# Antibody Fv variants against a DUF4189 domain-containing protein from Acaryochloris

Target: MFHSKISQVLIATMFSVPAVGLVGAQNALANANYGAMAYSVSTGSHGYSYDYTTPQEATNVAIRFCEKYAKTGDCKSLVVFKNGCGALARASDYSAGSGWGVDRATAESYALQSCQKYGPNCKVVSWVCTSR

Starting Fv, numbered sequentially along each chain: VH: EVKLHQSGAELVNPGASVKISCKAPGYTYKSYVIEWVKQRPGHGLEWIGEIYLKTGETNYNEKFKDKATFTADTSSNTAYMQLSSLTSDDSAVYYCAKYPDGYWGQGTTVTVSS VL: DIELTQSPSSMYASLGERVTITCKASQDFHIYINWFQQKPGKSPKTLIYHVDKLADGVPSRFSGSGSGQDYSLIISSLEFEDMGIYYCLQVDPRLDTFGGGTKLELK

The two are predicted to dock like this:
Amino acid sequence: MFHSKISQVLIATMFSVPAVGLVGAQNALANANYGAMAYSVSTGSHGYSYDYTTPQEATNVAIRFCEKYAKTGDCKSLVVFKNGCGALARASDYSAGSGWGVDRATAESYALQSCQKYGPNCKVVSWVCTSR
Amino acid sequence: EVKLHQSGAELVNPGASVKISCKAPGYTYKSYVIEWVKQRPGHGLEWIGEIYLKTGETNYNEKFKDKATFTADTSSNTAYMQLSSLTSDDSAVYYCAKYPDGYWGQGTTVTVSS
Amino acid sequence: DIELTQSPSSMYASLGERVTITCKASQDFHIYINWFQQKPGKSPKTLIYHVDKLADGVPSRFSGSGSGQDYSLIISSLEFEDMGIYYCLQVDPRLDTFGGGTKLELK
Repeated sequence: MFHSKISQVLIATMFSVPAVGLVGAQNALANANYGAMAYSVSTGSHGYSYDYTTPQEATNVAIRFCEKYAKTGDCKSLVVFKNGCGALARASDYSAGSGWGVDRATAESYALQSCQKYGPNCKVVSWVCTSR
Repeated sequence: EVKLHQSGAELVNPGASVKISCKAPGYTYKSYVIEWVKQRPGHGLEWIGEIYLKTGETNYNEKFKDKATFTADTSSNTAYMQLSSLTSDDSAVYYCAKYPDGYWGQGTTVTVSS
Repeated sequence: DIELTQSPSSMYASLGERVTITCKASQDFHIYINWFQQKPGKSPKTLIYHVDKLADGVPSRFSGSGSGQDYSLIISSLEFEDMGIYYCLQVDPRLDTFGGGTKLELK
């Protein structure tokens, strides 16, 4: 059987709260853009979501998008993020890692670090950012 | 695996509605998604939207959200697209598809008489 | 919204030639690109999914490549049955976008 290695997301929770308009900042968080990345270790397929209003919706969309291509039922969310970017890295043995941060470079770096713990020749295969 | 089967051609009056069916065989994946695609004569392909048969969830191209309505009957493995308030711009071939599996319906020609 | 610019819109090629059709996306973030072939009077057929994965039953002379905003469909040695119209598709959780198509004709 395929030996599956999926690592946990590094969480860099950053709220950029402007000094002016604290009510606006609270409303922005309530309407914050969520995204997610999902992965099928058995097929190497992945999915993503962005700009959803809840983490549950973002997660469900990413999994459905992943399953559209994987068709195995083994797609799992590897990262859920808010007001930023997520990334997914895949090793040559289909081990994977994910990460998120305030920008693409941070998310990709965390995804590679996560992936490198579990598999060889990690490459970023997907990234997405919320609109903010 | 198996082809998708669509309902036959439709000749309709302006302002009417039409409902196109897309039937999958009885031994299909439970996480089934059906894509709907439009092609006007001499034109390219245009994505209308999709329906996830297991959950009934839909995604519509904004351009078509007031034109097309997707439904499904999971007991018969059939997806439907209703087109409303038809105009001559709606005259086209309409396809259903499961692109990842490589399956496309044969197309349904809708002709809106003027 | 993501836009795809497919080029060329039409082309002529000889049997045995290497053919390259390109698809340029308007944004540089994750892109699922599929490629389809449509022969006259027939439904489209999936050739390539996930940028570079060959669909079942598709001849190995077809391949896909690309990253970022630039993607290509390649036919390594053109066969007579390869005449038709080729489309790229960007797949996204909210909106799929087709390219404008490339008509491939025998020279």

All structures and outcomes below came from computational predictions, and none was measured.

## 1. VH Y29N/S31G

VH Y29N/S31G was predicted to be advantageous and became the best design so far. Neither CDR-H1 position had steadily touched the target, and afterwards only Gly31 grazed target Glu67 and Lys71. Nearby, VH Val33 and Tyr52 gained packing on target Glu67, and VH Glu50 formed a salt bridge with target Arg64, although VL Phe29 left target Trp127. The pair may have helped VH settle against the target's helix.

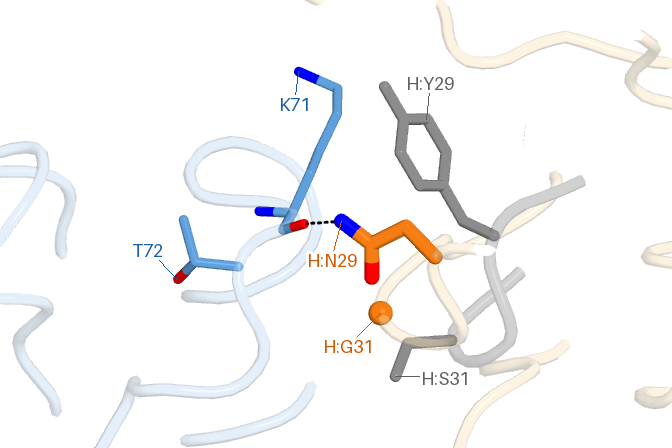
VH Y29N/S31G near target Lys71 and Thr72, with old side chains in gray, new ones in orange and target residues in blue. The close-ups each come from a single predicted structure, whose polar contacts are dashed; a bond that most other predictions lack is treated as absent in the text.

## 2. VH Y52R/VL Y32F

VH Y52R/VL Y32F was predicted to be severely damaging, and no reliable complex emerged. VH Tyr52 in CDR-H2 had rested on target Arg64 and Glu67, where arginine might be repelled by the former. VL Tyr32 in CDR-L1 had hydrogen-bonded to target His46 and packed against it and target Tyr48, Phe65 and Tyr69. Phenylalanine keeps the ring but lacks the hydroxyl. Either edit could have been responsible.

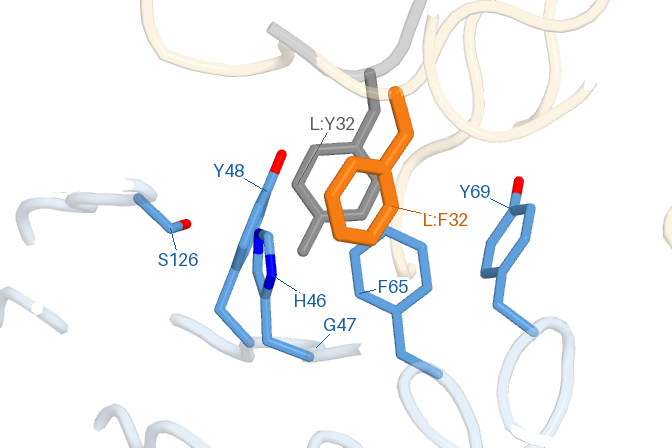
VL Y32F among target His46, Tyr48, Phe65 and Tyr69.

## 3. VL H30T/R94V

With VL H30T/R94V, the Fv was expected to be a much weaker binder, and its position became uncertain. VL His30 had packed on target Tyr48, Ser126 and Trp127 and hydrogen-bonded to the Trp127 backbone. VL Arg94 in CDR-L3 had hydrogen-bonded to the backbone of target Tyr50 and Asp51. The shorter, branched replacements probably could not reach these strands as well.

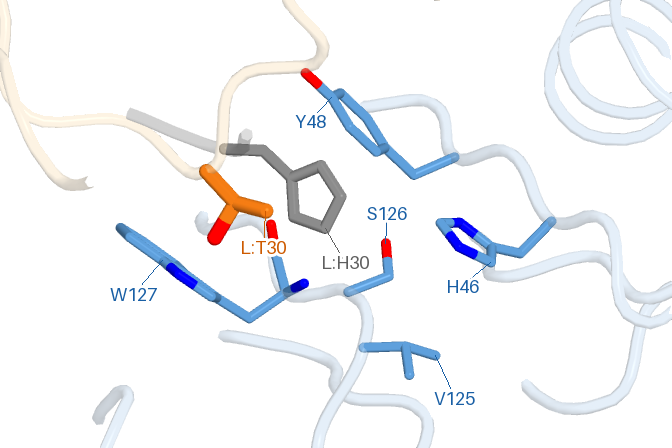
VL H30T laid onto the earlier design's pose, near target Tyr48, Ser126 and Trp127.

## 4. VH V33N

The single edit VH V33N was predicted to be highly damaging, leaving no dependable binding mode. Valine in CDR-H1 had packed against target Glu67 and Lys68. Although these residues end in charges, their stems are hydrocarbon, and a polar amide was probably a poor partner for that surface.

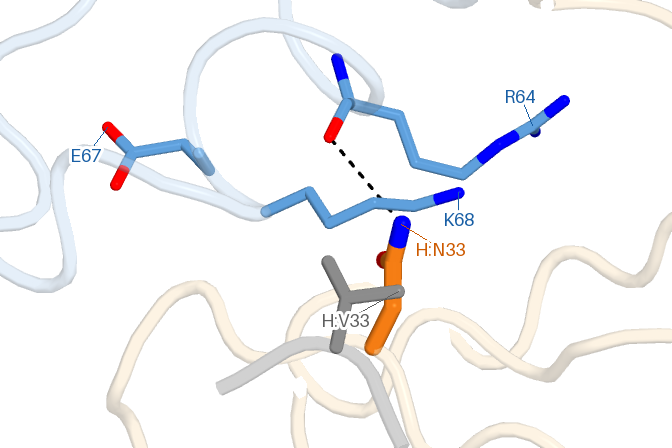
VH V33N beside target Arg64, Glu67 and Lys68.

## 5. VH G31S/V33F

VH G31S/V33F was expected to give a far weaker binder, and it could not be placed with confidence. VH Gly31 had only brushed target Glu67 and Lys71, and serine was the starting residue there. Suspicion therefore fell on VH Phe33, which may have been too bulky for valine's place against the helix, though the edits were not separated.

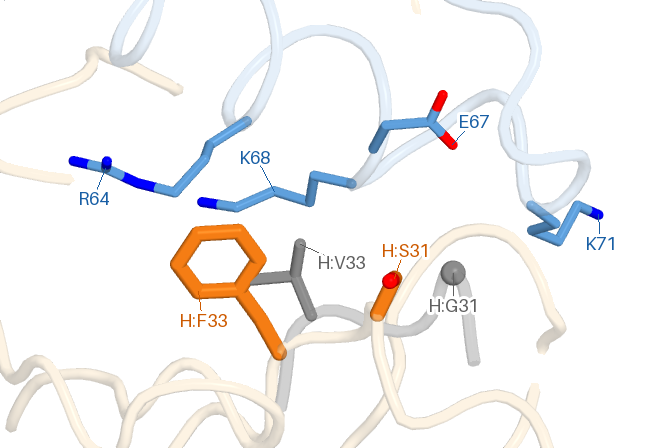
VH G31S/V33F near target Arg64, Glu67, Lys68 and Lys71.

## 6. VL Y32L/P93Q

The pairing VL Y32L/P93Q was predicted to be very damaging and yielded no trustworthy pose. Leucine removed both the ring and the hydroxyl of VL Tyr32. VL Pro93 had nestled against target Tyr48, Ser49, Tyr50 and Phe65, with its backbone hydrogen-bonded to target Arg64. A flexible, polar glutamine may have suited this aromatic patch poorly and loosened CDR-L3.

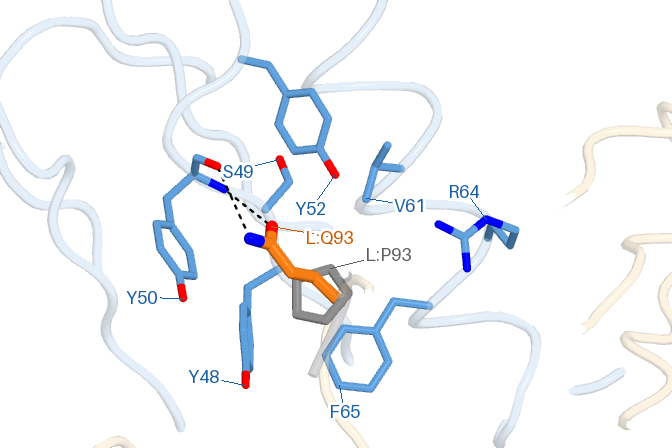
VL P93Q among target Tyr48, Ser49, Tyr50, Arg64 and Phe65.

## 7. VH Y52V/VL D92P

A much weaker binder was expected from VH Y52V/VL D92P, whose orientation on the target was unresolved. Valine offered less reach than VH Tyr52 toward target Arg64 and Glu67. Proline removed the carboxylate of VL Asp92, which had hydrogen-bonded to target Tyr50, and may also have distorted CDR-L3 by sitting next to another proline.

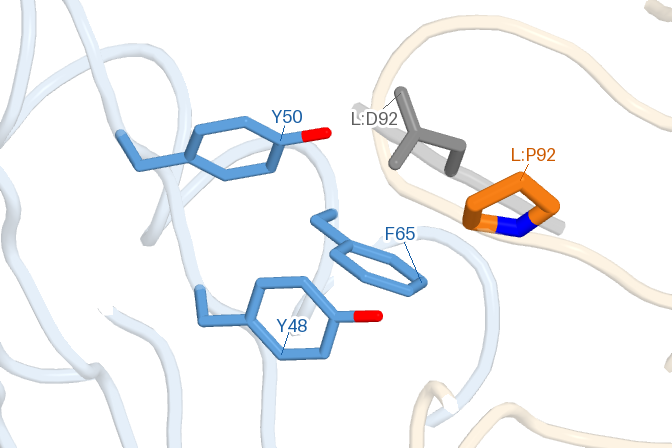
VL D92P near target Tyr48, Tyr50 and Phe65.

## 8. VL Y32N

On its own, VL Y32N was predicted to be severely damaging, with no credible complex. Asparagine can form hydrogen bonds, but it is probably too short to reach target His46 as tyrosine did, and it has no ring to pack on target Tyr48, Phe65 and Tyr69. Polarity alone appeared insufficient here.

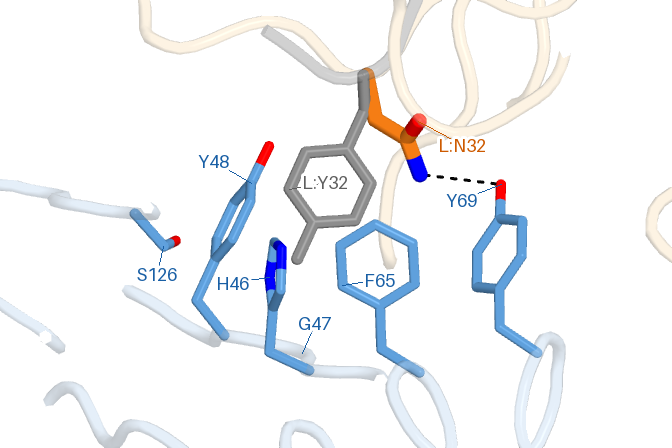
VL Y32N facing target His46, Tyr48, Phe65 and Tyr69.

## 9. VL P93F

VL P93F was expected to be a weaker binder than the best design so far. Phenylalanine kept proline's contacts and also reached target Tyr52 and Val61. However, VL Asp92 lost its hydrogen bond to target Tyr50, while VL Arg94 lost its bond to the target Asp51 backbone and its packing on target Tyr52. The larger ring apparently gained its contacts at its neighbours' expense.

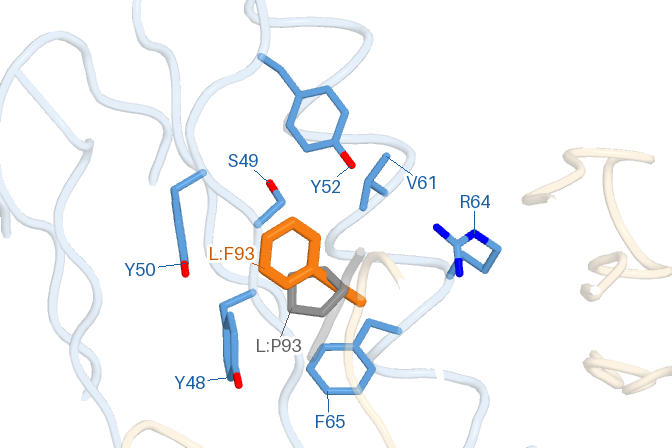
VL P93F among target Tyr48, Tyr50, Tyr52, Val61 and Phe65.

## 10. VH Y52F/P100K

VH Y52F/P100K was predicted to be damaging. VH Phe52 stayed on target Arg64 but no longer touched Glu67. In CDR-H3, Lys100 kept proline's packing on target Tyr69 and hydrogen-bonded to its backbone, but gave up target Lys68. VH Val33 also lost target Glu67, and VH Glu50 and Asn59 lost target Arg64. Together, the edits seemed to loosen the hold on the helix.

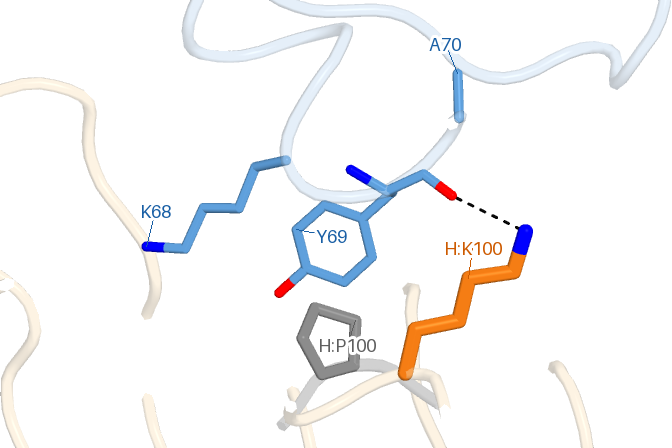
VH P100K beside target Lys68, Tyr69 and Ala70.

## 11. VL F29R

VL F29R was predicted to be strongly advantageous and became the best design so far. Phenylalanine at this CDR-L1 position had no persistent target contact, whereas arginine packed on target Tyr48 and Tyr50 and hydrogen-bonded to Tyr50. Its long stem and flat, charged tip plausibly suited these rings. Next door, VL His30 traded its earlier packing on target Tyr48 and bond to Trp127 for hydrogen bonds from its own backbone to both.

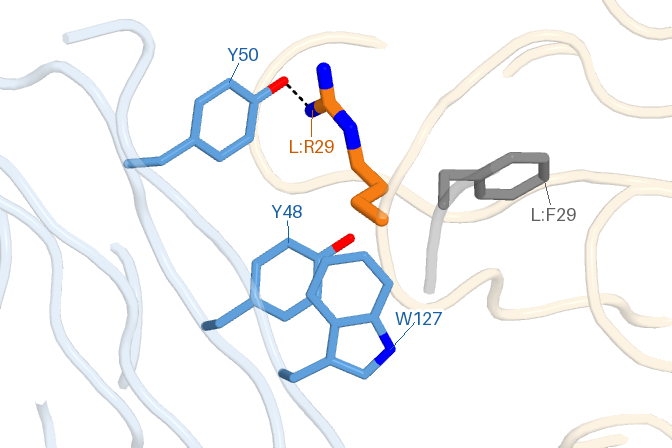
VL F29R near target Tyr48, Tyr50 and Trp127.

## 12. VH Y52Q/VL K53Q

The variant VH Y52Q/VL K53Q was expected to be a far weaker binder. VL position 53 in CDR-L2 had no steady contact before or after. VH Gln52 only skimmed target Arg64, and the VH Val33 packing on target Glu67, VH Glu50 salt bridge to target Arg64 and VH Tyr32 packing on target Lys71 all disappeared. New contacts from VL Tyr32 did not compensate. Loss of the VH ring was the likelier cause, though it was not isolated.

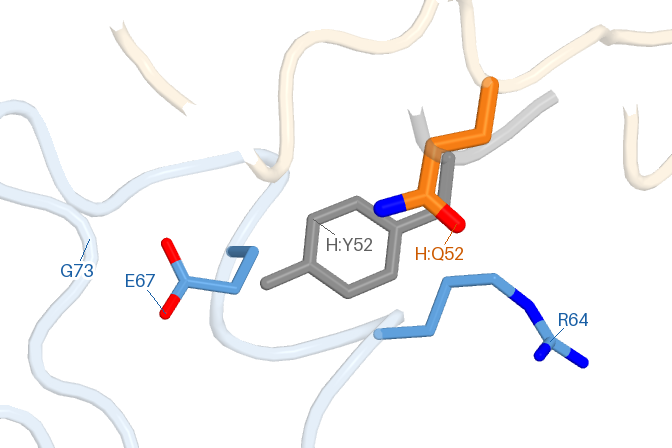
VH Y52Q near target Arg64, Glu67 and Gly73.

## 13. VH E57D/VL R94K

VH E57D/VL R94K was expected to be a stronger binder and was carried forward. In CDR-H2, the shorter Asp57 lost glutamate's salt bridge with target Arg64. VL Lys94 kept the hydrogen bond to the target Tyr50 backbone and packed on target Tyr50 and Tyr52, but released target Asp51. VH Tyr99 replaced VH Pro100 against target Lys68, and VL His50 gained packing on target His46. These mixed changes did not clearly explain the gain or assign it to either edit.

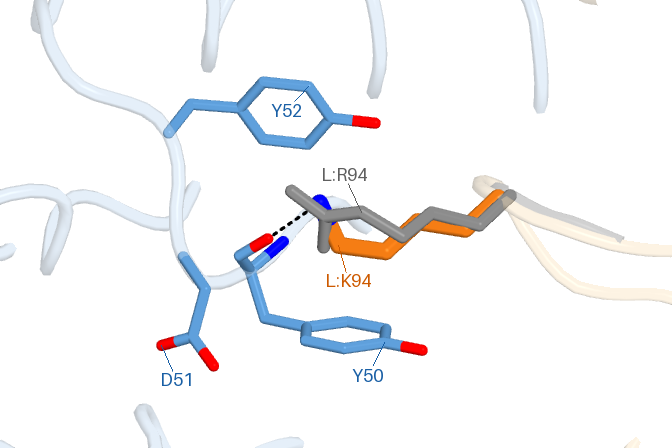
VL R94K beside target Tyr50, Asp51 and Tyr52.

## 14. VH Y52N/VL I33V

VH Y52N/VL I33V was predicted to be highly damaging. VH Asn52 lost tyrosine's contacts with target Arg64 and Glu67, and VL Val33 lost isoleucine's faint touch on target Tyr69. The same neighbouring VH contacts vanished as in variant 12, despite a new salt bridge between VL Asp28 and target Arg104. This again suggested that VH Tyr52 supported the surrounding interface.

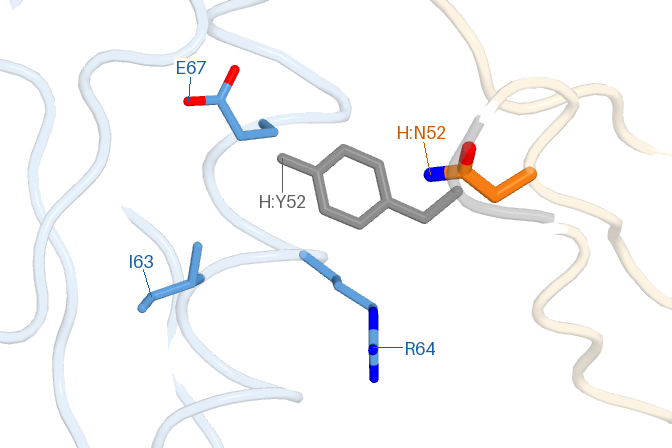
VH Y52N near target Ile63, Arg64 and Glu67.

## The resulting design

Variant 13 was the best overall, combining VH Y29N/S31G/E57D with VL F29R/R94K. It had a confidently modelled interface and was expected to be a much stronger binder than the starting Fv.

Final Fv: VH: EVKLHQSGAELVNPGASVKISCKAPGYTNKGYVIEWVKQRPGHGLEWIGEIYLKTGDTNYNEKFKDKATFTADTSSNTAYMQLSSLTSDDSAVYYCAKYPDGYWGQGTTVTVSS VL: DIELTQSPSSMYASLGERVTITCKASQDRHIYINWFQQKPGKSPKTLIYHVDKLADGVPSRFSGSGSGQDYSLIISSLEFEDMGIYYCLQVDPKLDTFGGGTKLELK

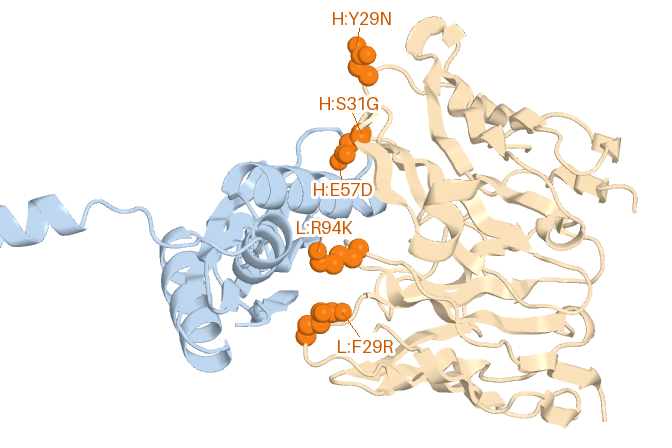
The final complex, with the target in pale blue, the Fv in pale orange and side chains that differ from the start as orange spheres.

## What the predictions favor

On the target's charged helix and adjoining loop, the predictions favored acidic partners backed by close packing. VH Glu35, VH Glu50 and VL Asp96 paired with target Lys68, VH Glu50 also with target Arg64, and VH Asp101 with target Lys71, although these acids were never varied. VH position 33 suited a small hydrophobic valine and position 52 a tyrosine. Every replacement of VH Tyr52 fared worse, but each came with a second edit.

On the aromatic surface spanning the target's strands and helix, the predictions favored tyrosine at VL 32, a compact proline at VL 93 and arginine at VL 29, the clearest single gain. The best design also kept VL His30 and Asp92 for hydrogen bonding, and a long basic residue at VL 94 to reach the target Tyr50 backbone.

The predictions argued against small polar residues at VH 33 or VL 32, against giving up the ring at VH 52, and against extra bulk at VL 93, where added contacts came with losses next door.